The target is a copper-binding protein from Rhodobacterales, or possibly one domain of it: MDPYARTMGGIGASGAAFFMLHNMGTTDDRLVGASADVAQRVELHTHVMNAEGVMSMVEVKDGFPVPAGGTHELKRGADHVMLMGLTRELKQGDSFPLTLVFESGAEITVDVPVDNDRKPAEGGMDMTHGAPSGG

The starting design is a 93-residue minibinder: DEEANSPFTADQLLDVRMFFFGDFKFNLPGLSNKDATKAYRGFLRIAKKYDLDLKKMAKELVKMILRTFKGVSKKDVKKFVRIYMGTVKKILQ

In silico complex, binder last:
Amino acid sequence: MDPYARTMGGIGASGAAFFMLHNMGTTDDRLVGASADVAQRVELHTHVMNAEGVMSMVEVKDGFPVPAGGTHELKRGADHVMLMGLTRELKQGDSFPLTLVFESGAEITVDVPVDNDRKPAEGGMDMTHGAPSGG
Amino acid sequence: DEEANSPFTADQLLDVRMFFFGDFKFNLPGLSNKDATKAYRGFLRIAKKYDLDLKKMAKELVKMILRTFKGVSKKDVKKFVRIYMGTVKKILQ
């Protein structure tokens, strides 16, 4: 897991958190929710091309599957945790606890650093904005 | 295509989307994703038309928001846009 968050505004603004989920268990699971004291509302989101042909962000109400022994990546421009209505300013280098809630009933709390200087995948010019790159 | 022709990089567009589909929707209750999409597209056209002139963009964004949302005060919209243009300045750095 390599968690980090991006925050550009102050109190009342939004942020996003990114990390790799690893299911070390023997049964399939699903990330279904998250919470953080630094946000009034936390949702699971992704980027989609909407009916008007425009990239938008939408809530993924069913959450993100993590197969037994498998992974699910949350990254900029794709699946992510959306932090809404920030309750305090989060600056570069601050960190906050994020609690992840799974369909199995498992709960995991991770410490998430704010890193507004992290660039999208420097190893390539990949599709960080979630555009449908050929389906 | 407003995204392809916008003056923002692909990375910067991720931040712009976070504002319109996050901050904007969360802080203005009753907004649909369709409304946010209109605002986002309109903002990208404004940014291109005025070549990232933040003062001109702010004025035009106020006009666009007031056309989209009934019952919000012009004063509140101006305050909200002023704050967002500060965020846009950070995005461009």

The site spans several target strands and their neighbouring loops. The target offers a methionine-rich surface (Met8, Met55, Met57, Met82, Met84), two positive charges at Arg6 and Arg76, and a run of small residues from Gly12 to Ala16. Binder helix 1 makes most of the starting contacts, joined by helices 2 and 4 and the N-terminal loop. All structures and outcomes here are computed, and none is measured. Each trial edits the baseline, meaning the best binder design so far.

Trial 1 makes the edit Gly86→Lys in helix 4, where the glycine has no steady contact with the target. Engineered into the baseline, the edit is predicted to preserve binding. The lysine finds no partner either, which probably explains why its length and charge matter so little. The baseline stays as it is.

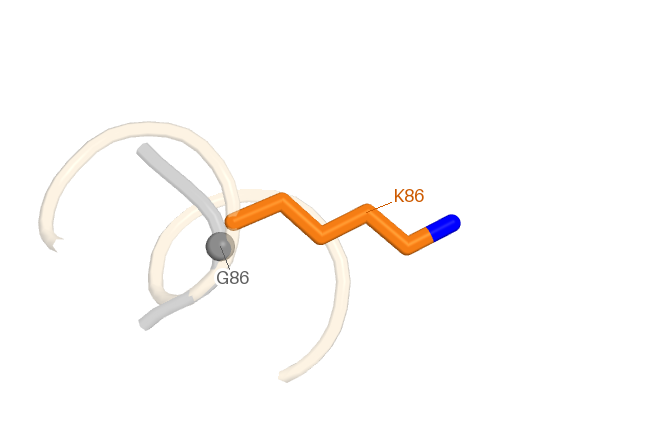
Gly86→Lys, with no target residue near enough to draw; close-ups show the old side chain in gray, the new one in orange and target residues in blue. Here and below, any dashes link polar atoms that lie close in one sampled model; the text goes by what most predictions agree on, which may be fewer bonds.

Trial 2 tests Gly22→Asn in helix 1, where the glycine only grazes target Ser14, Met82 and Met84. Incorporating the edit is expected to boost affinity. The asparagine rests against all three and hydrogen-bonds to Ser14, while binder Met18 shifts from target Ser14 and Gly15 to Ala16, Met57 and His80. Either the added contacts or this repacking may help in this background. Asn22 joins the baseline.

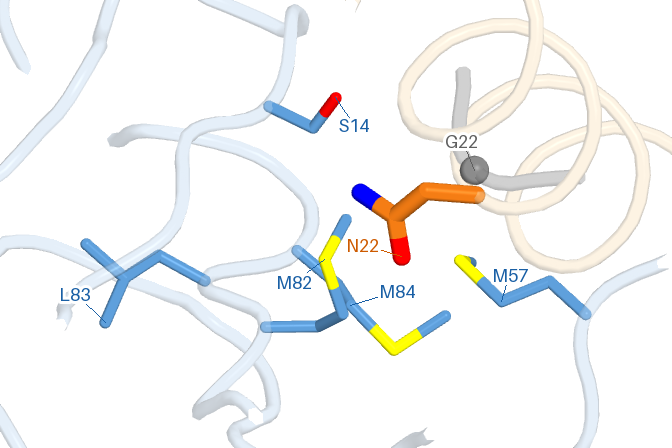
Gly22→Asn beside target Ser14, Met57, Met82, Leu83 and Met84.

Trial 3 reverses a charge in helix 2 with Lys49→Glu. The lysine makes no lasting target contact. In the model, the variant looks like neither a better nor a worse binder than the baseline. The glutamate also stays clear of the target, so the sign of this charge seems unimportant. The edit is not kept.

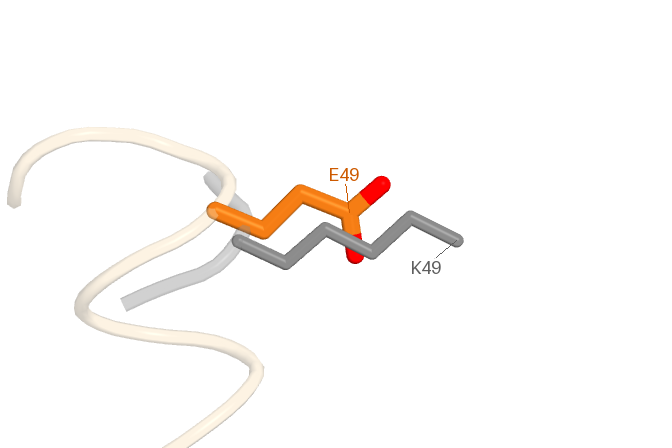
Lys49→Glu, with no target residue close enough to show.

Trial 4 tests Arg17→Lys in helix 1. The arginine hydrogen-bonds to target His47 and lies against both that residue and Met55. With the edit, the modelled association seems to deteriorate. Lysine only brushes these residues, and the hydrogen bond is gone. Since the charge is unchanged, the position probably depends on the reach and flat, hydrogen-bonding guanidinium group of arginine. Arg17 stays.

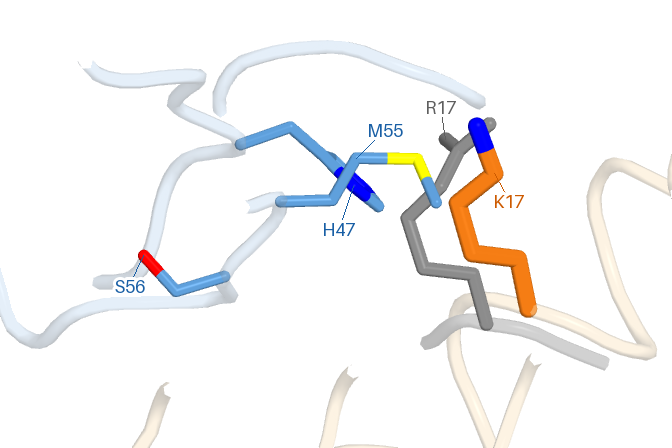
Arg17→Lys beside target His47, Met55 and Ser56.

Trial 5 makes the edit Leu14→Lys in helix 1, where the leucine leans on target Arg76. Per the model, binding moves downward relative to the baseline. The lysine still meets Arg76 and also reaches target Gly77, so contact is not lacking. The likelier cost is a positive charge replacing a nonpolar group beside an arginine. Leu14 stays.

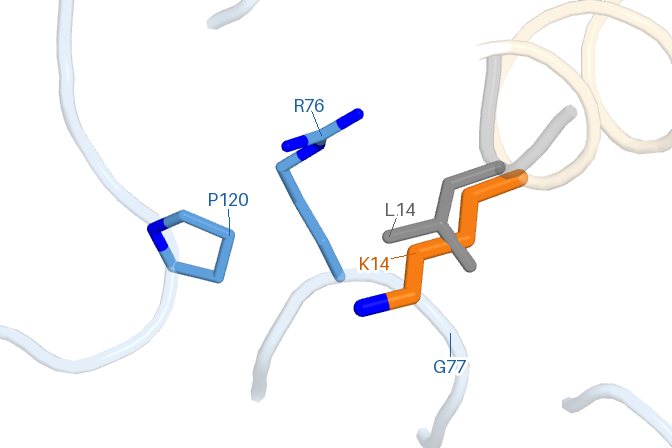
Leu14→Lys beside target Arg76, Gly77 and Pro120.

Trial 6 tests Asp15→Ser in helix 1. The aspartate forms salt bridges with target Arg6 and Arg76. The predicted complex is likely looser than with the baseline. Serine manages a hydrogen bond to Arg76, but a neutral hydroxyl appears to be a poor substitute for a carboxylate shared between two arginines. Asp15 stays.

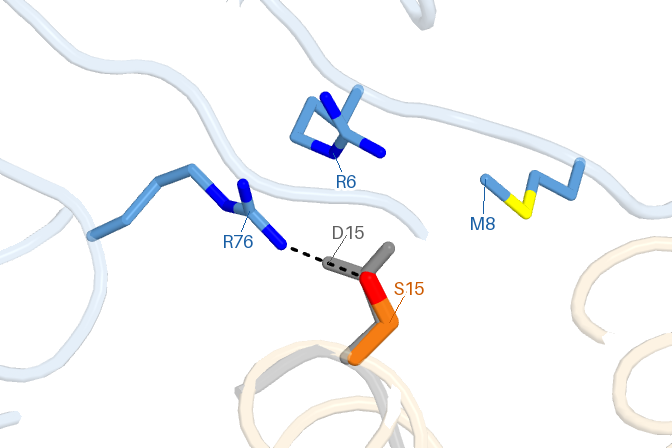
Asp15→Ser beside target Arg6, Met8 and Arg76.

Trial 7 combines Asn27→Tyr in helix 1 with Thr87→Ser in helix 4. In the baseline, the asparagine has no steady partner and the threonine rests on target Met8. Together, the edits are predicted to tighten binding. Tyr27 lies against target Gly12 and hydrogen-bonds to its backbone, while Ser87 only skims target Met8, Gly9 and Ala13. Binder Lys90 also gains a salt bridge to target Glu89. Glycine leaves its backbone open to an aromatic ring, which makes the tyrosine a plausible contributor, but the trial cannot separate the two edits. Both join the baseline.

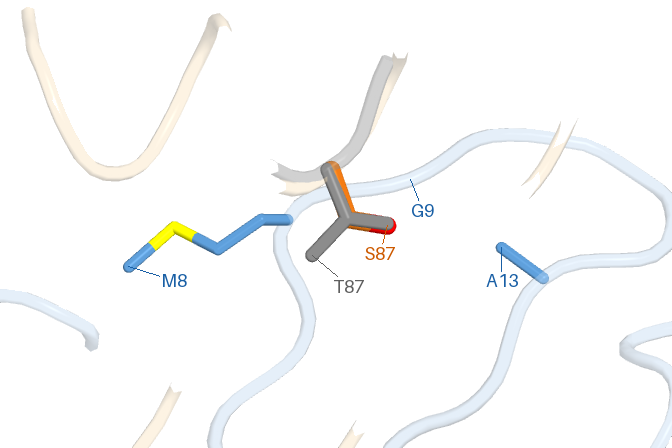
Thr87→Ser beside target Met8, Gly9 and Ala13.

Trial 8 tests Ile83→Asn in helix 4, where the isoleucine sits against target Gly12 and Ala13. Incorporating the edit is expected to reduce affinity. Asparagine makes only glancing contact with target Ile11, Gly12 and Ala13, and binder Tyr27 loses its packing against Gly12. A nonpolar side chain here probably both covers the loop and helps seat the tyrosine. Ile83 stays.

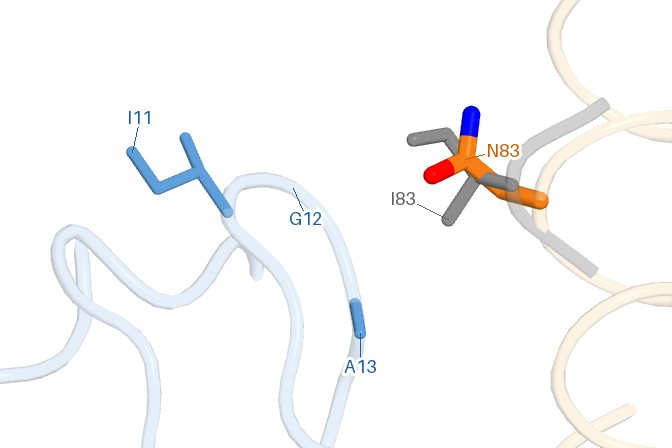
Ile83→Asn beside target Ile11, Gly12 and Ala13.

Trial 9 makes the edit Ser87→Met, replacing the serine that lightly touches target Met8, Gly9 and Ala13. In the model, the variant looks like a worse binder than the baseline. The methionine settles on Ala13, but binder Met18, Phe19 and Asn22 lose their packing against target Met82, Met8 and Met84, respectively. A side chain longer than serine or threonine may disturb the seating of helix 1. Ser87 stays.

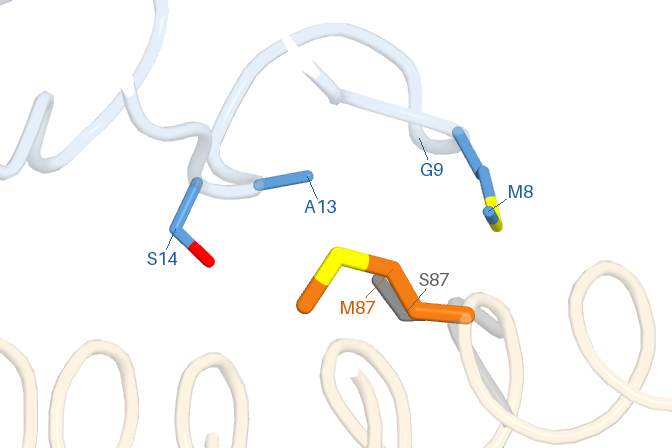
Ser87→Met beside target Met8, Gly9, Ala13 and Ser14.

Trial 10 pairs Glu3→Asp in the N-terminal loop with Phe19→Pro in helix 1. The glutamate touches target Met55, and the phenylalanine covers target Met8, Ser14 and Gly15. With both edits, the modelled association seems to deteriorate sharply. Asp3 keeps the Met55 contact, whereas Pro19 reaches only Met8. Proline removes an aromatic ring and tends to break helices, so it is the likelier cause, although it is not tested alone. Neither edit is kept.

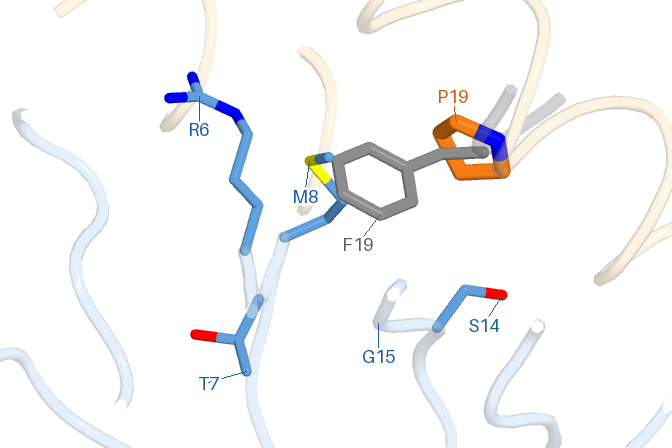
Phe19→Pro beside target Arg6, Thr7, Met8, Ser14 and Gly15.

Trial 11 tests Lys25→Ser in helix 1. The lysine forms salt bridges with target Glu43 and Glu59 and lies along Met84. Per the model, binding moves downward from the baseline. Serine retains only a faint contact with Met84, and presumably lacks both the length and the charge to engage the acidic pair. Lys25 stays.

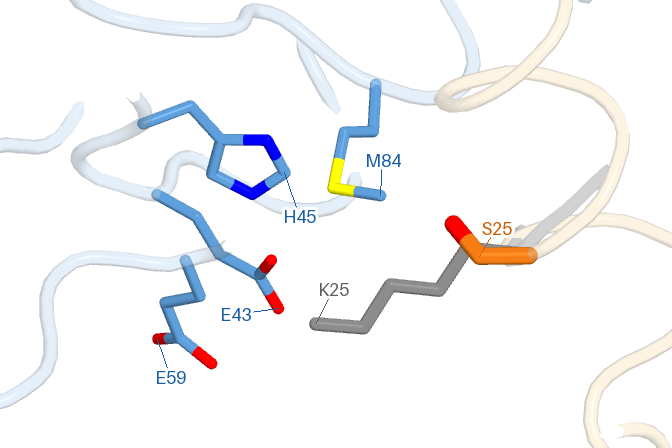
Lys25→Ser beside target Glu43, His45, Glu59 and Met84.

Trial 12 combines Asn22→Lys and Asp23→Lys in helix 1. Both old residues hydrogen-bond to target Ser14, and the asparagine also contacts target Met82, Met84 and the backbone of Leu83. The predicted complex is likely far looser than with the baseline. The binder cannot be placed reliably, so there are no new contacts to interpret. Two long, positive side chains may not fit this close, largely uncharged patch, though their separate effects are unknown. Neither edit is kept.

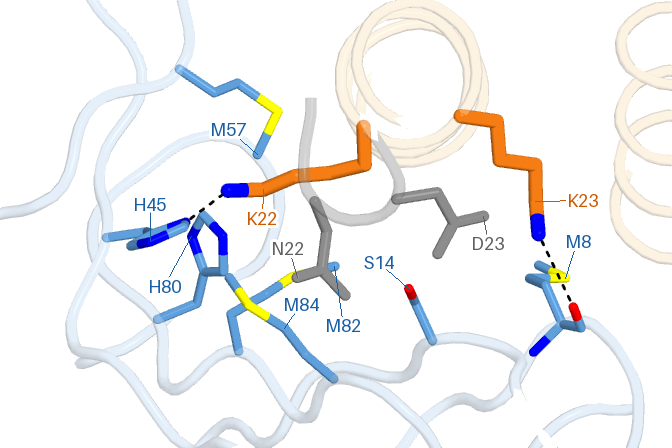
Asn22→Lys and Asp23→Lys with target residues including Ser14, Met57, Met82 and Met84.

Trial 13 combines Leu14→Lys with Met18→Arg in helix 1. The leucine touches target Arg76, and the methionine nestles among target Ala16, Met57, His80 and Met82. Engineered into the baseline, the pair is predicted to loosen binding. Arg18 keeps much of the packing, but both new charges lie near target Arg76, and Arg18 is also close to target Arg6. Repulsion is a reasonable explanation. Because Leu14→Lys is unfavorable alone in trial 5, the share due to Arg18 is unclear. Neither edit is kept.

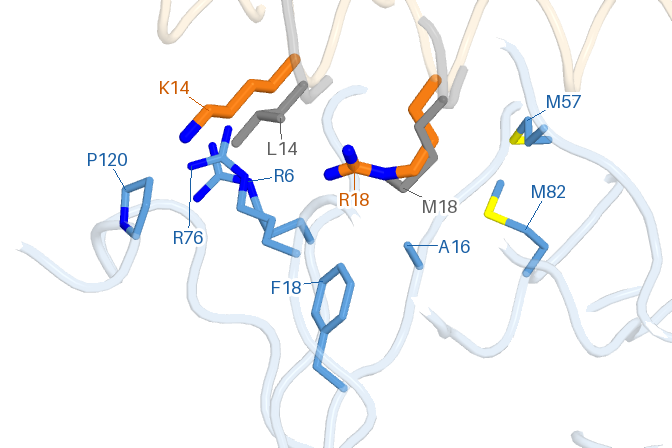
Met18→Arg and Leu14→Lys with target residues including Arg6, Ala16, Met57, Arg76 and Met82.

Trial 14 tests Glu3→Val in the N-terminal loop, where the glutamate rests on target Met55. Incorporating the edit is not expected to alter affinity appreciably. Valine makes no steady contact, but binder Glu2 takes over at Met55, suggesting that the loop can adjust. The baseline keeps Glu3.

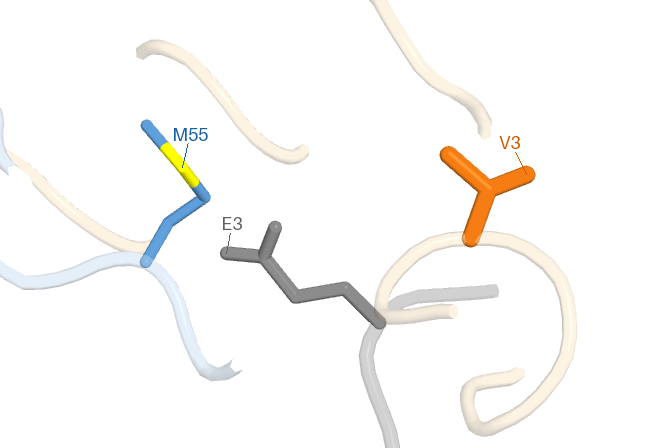
Glu3→Val beside target Met55.

Trial 15 makes the edit Asp15→Phe, replacing the helix 1 aspartate that bridges target Arg6 and Arg76. In the model, the variant looks like a much worse binder than the baseline. The ring lies against target Arg6, Phe18 and Arg76, but the aspartate's salt bridges are lost, as is a backbone hydrogen bond from binder Asp11 to Arg76. Taken with the serine result, this points to a need for negative charge, with bulk perhaps adding to the cost. Asp15 stays.

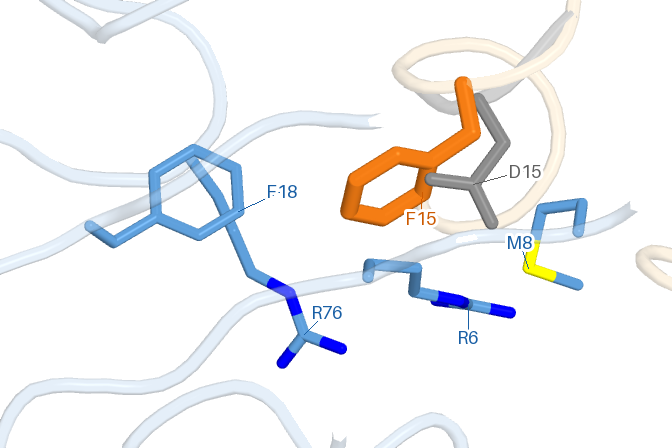
Asp15→Phe beside target Arg6, Met8, Phe18 and Arg76.

Trial 16 tests Asn22→Gly, restoring the starting residue. The asparagine hydrogen-bonds to target Ser14 and the Leu83 backbone, and rests against Met82 and Met84. With the edit, the modelled association seems to improve. Glycine only grazes target Ser14, Met57, Met82 and Met84, but binder Asp23 gains backbone-mediated hydrogen bonds with Ser14, perhaps because the helix can sit closer. Trial 2 favors the opposite edit. The arrival of Tyr27 and Ser87 may have changed the preference, but the contacts do not fully explain the reversal. Gly22 joins the baseline.

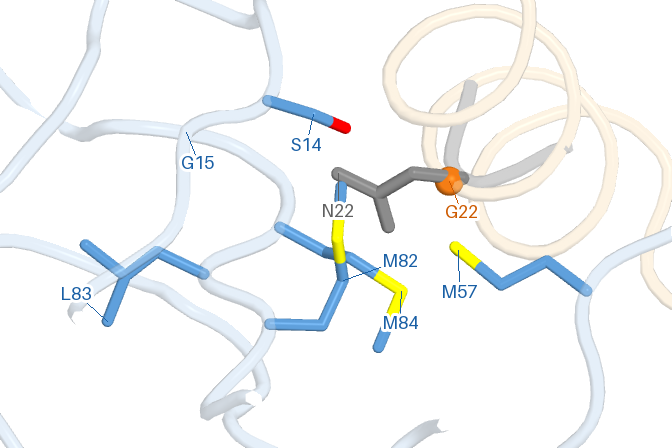
Asn22→Gly beside target Ser14, Gly15, Met57, Met82, Leu83 and Met84.

Trial 17 tests Arg41→Ile in helix 2. The arginine forms a salt bridge with target Glu52 and touches Val54. Per the model, binding moves neither up nor down. Isoleucine keeps the Val54 contact without the salt bridge, so that charge pair may contribute little, or nonpolar packing may offset its loss. The baseline keeps Arg41.

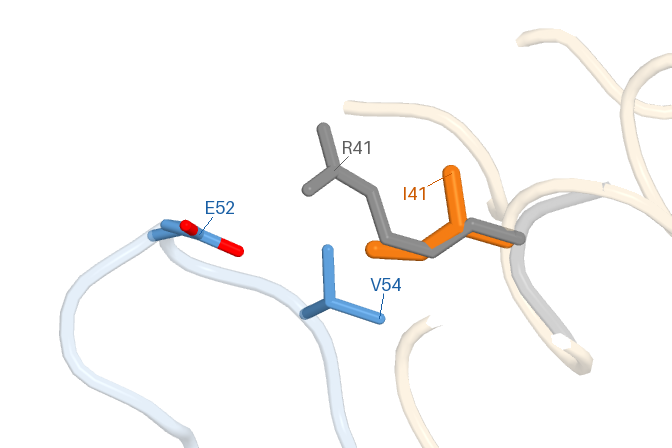
Arg41→Ile beside target Glu52 and Val54.

Trial 18 makes the edit Phe21→Tyr in helix 1, where the ring lies on target Ser56 and Met57. The predicted complex is likely about as tight as with the baseline. Tyrosine covers the same residues and its hydroxyl gains no hydrogen bond to the target, so the shared ring probably does the work. The baseline keeps Phe21.

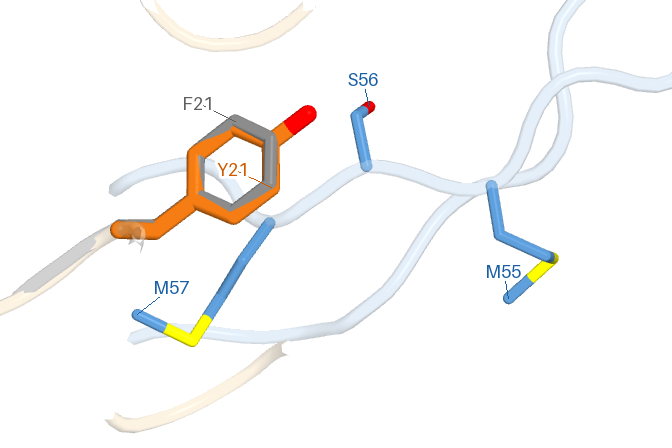
Phe21→Tyr beside target Met55, Ser56 and Met57.

Trial 19 tests Asp23→Thr in helix 1. The aspartate hydrogen-bonds with target Ser14 through both side chain and backbone. Engineered into the baseline, the edit is predicted to preserve binding. Threonine still bonds to the Ser14 side chain, while binder Met18 gains contact with target Phe18 and His80, and binder Ser87 bonds to the backbone of target Met8. These gains may balance the lost backbone bonds. The baseline keeps Asp23.

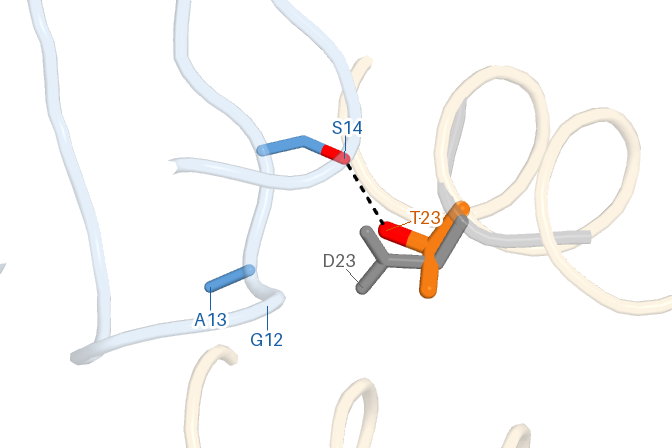
Asp23→Thr beside target Gly12, Ala13 and Ser14.

The best design overall is the baseline from trial 16: DEEANSPFTADQLLDVRMFFFGDFKFYLPGLSNKDATKAYRGFLRIAKKYDLDLKKMAKELVKMILRTFKGVSKKDVKKFVRIYMGSVKKILQ

It differs from the start only by Asn27→Tyr and Thr87→Ser. It is predicted to bind far better than the starting design, and its interface is modelled with confidence.

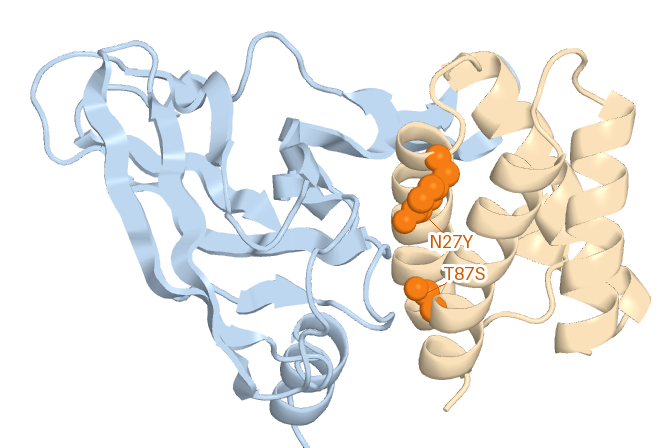
The whole final complex, with the target in pale blue, the binder in pale orange and the side chains that differ from the start as orange spheres.

The predictions favor a binder whose helix 1 matches the target's charges and covers its methionines. On the binder, that means a negative Asp15 between target Arg6 and Arg76, a nonpolar Leu14 beside it, a long positive Lys25 facing target Glu43 and Glu59, and arginine in preference to lysine at position 17, against target His47. Binder Met18, Phe19, Phe21 and Phe26 supply the nonpolar cover, with tyrosine serving equally at 21. At the target loop from Met8 to Ala13, the favored combination is binder Tyr27, a nonpolar Ile83 and a small Ser87. With those in place, glycine is preferred at 22, and either aspartate or threonine at 23 can hydrogen-bond to target Ser14. Binder positions 3, 41, 49 and 86 tolerate the single edits tried.

The predictions argue against positive charge near the target's arginine pair, removal of the charge at 15 or 25, a polar residue at 83 and a long one at 87. Proline at 19 and lysines at 22 and 23 also look worth avoiding, although that evidence comes only from paired edits.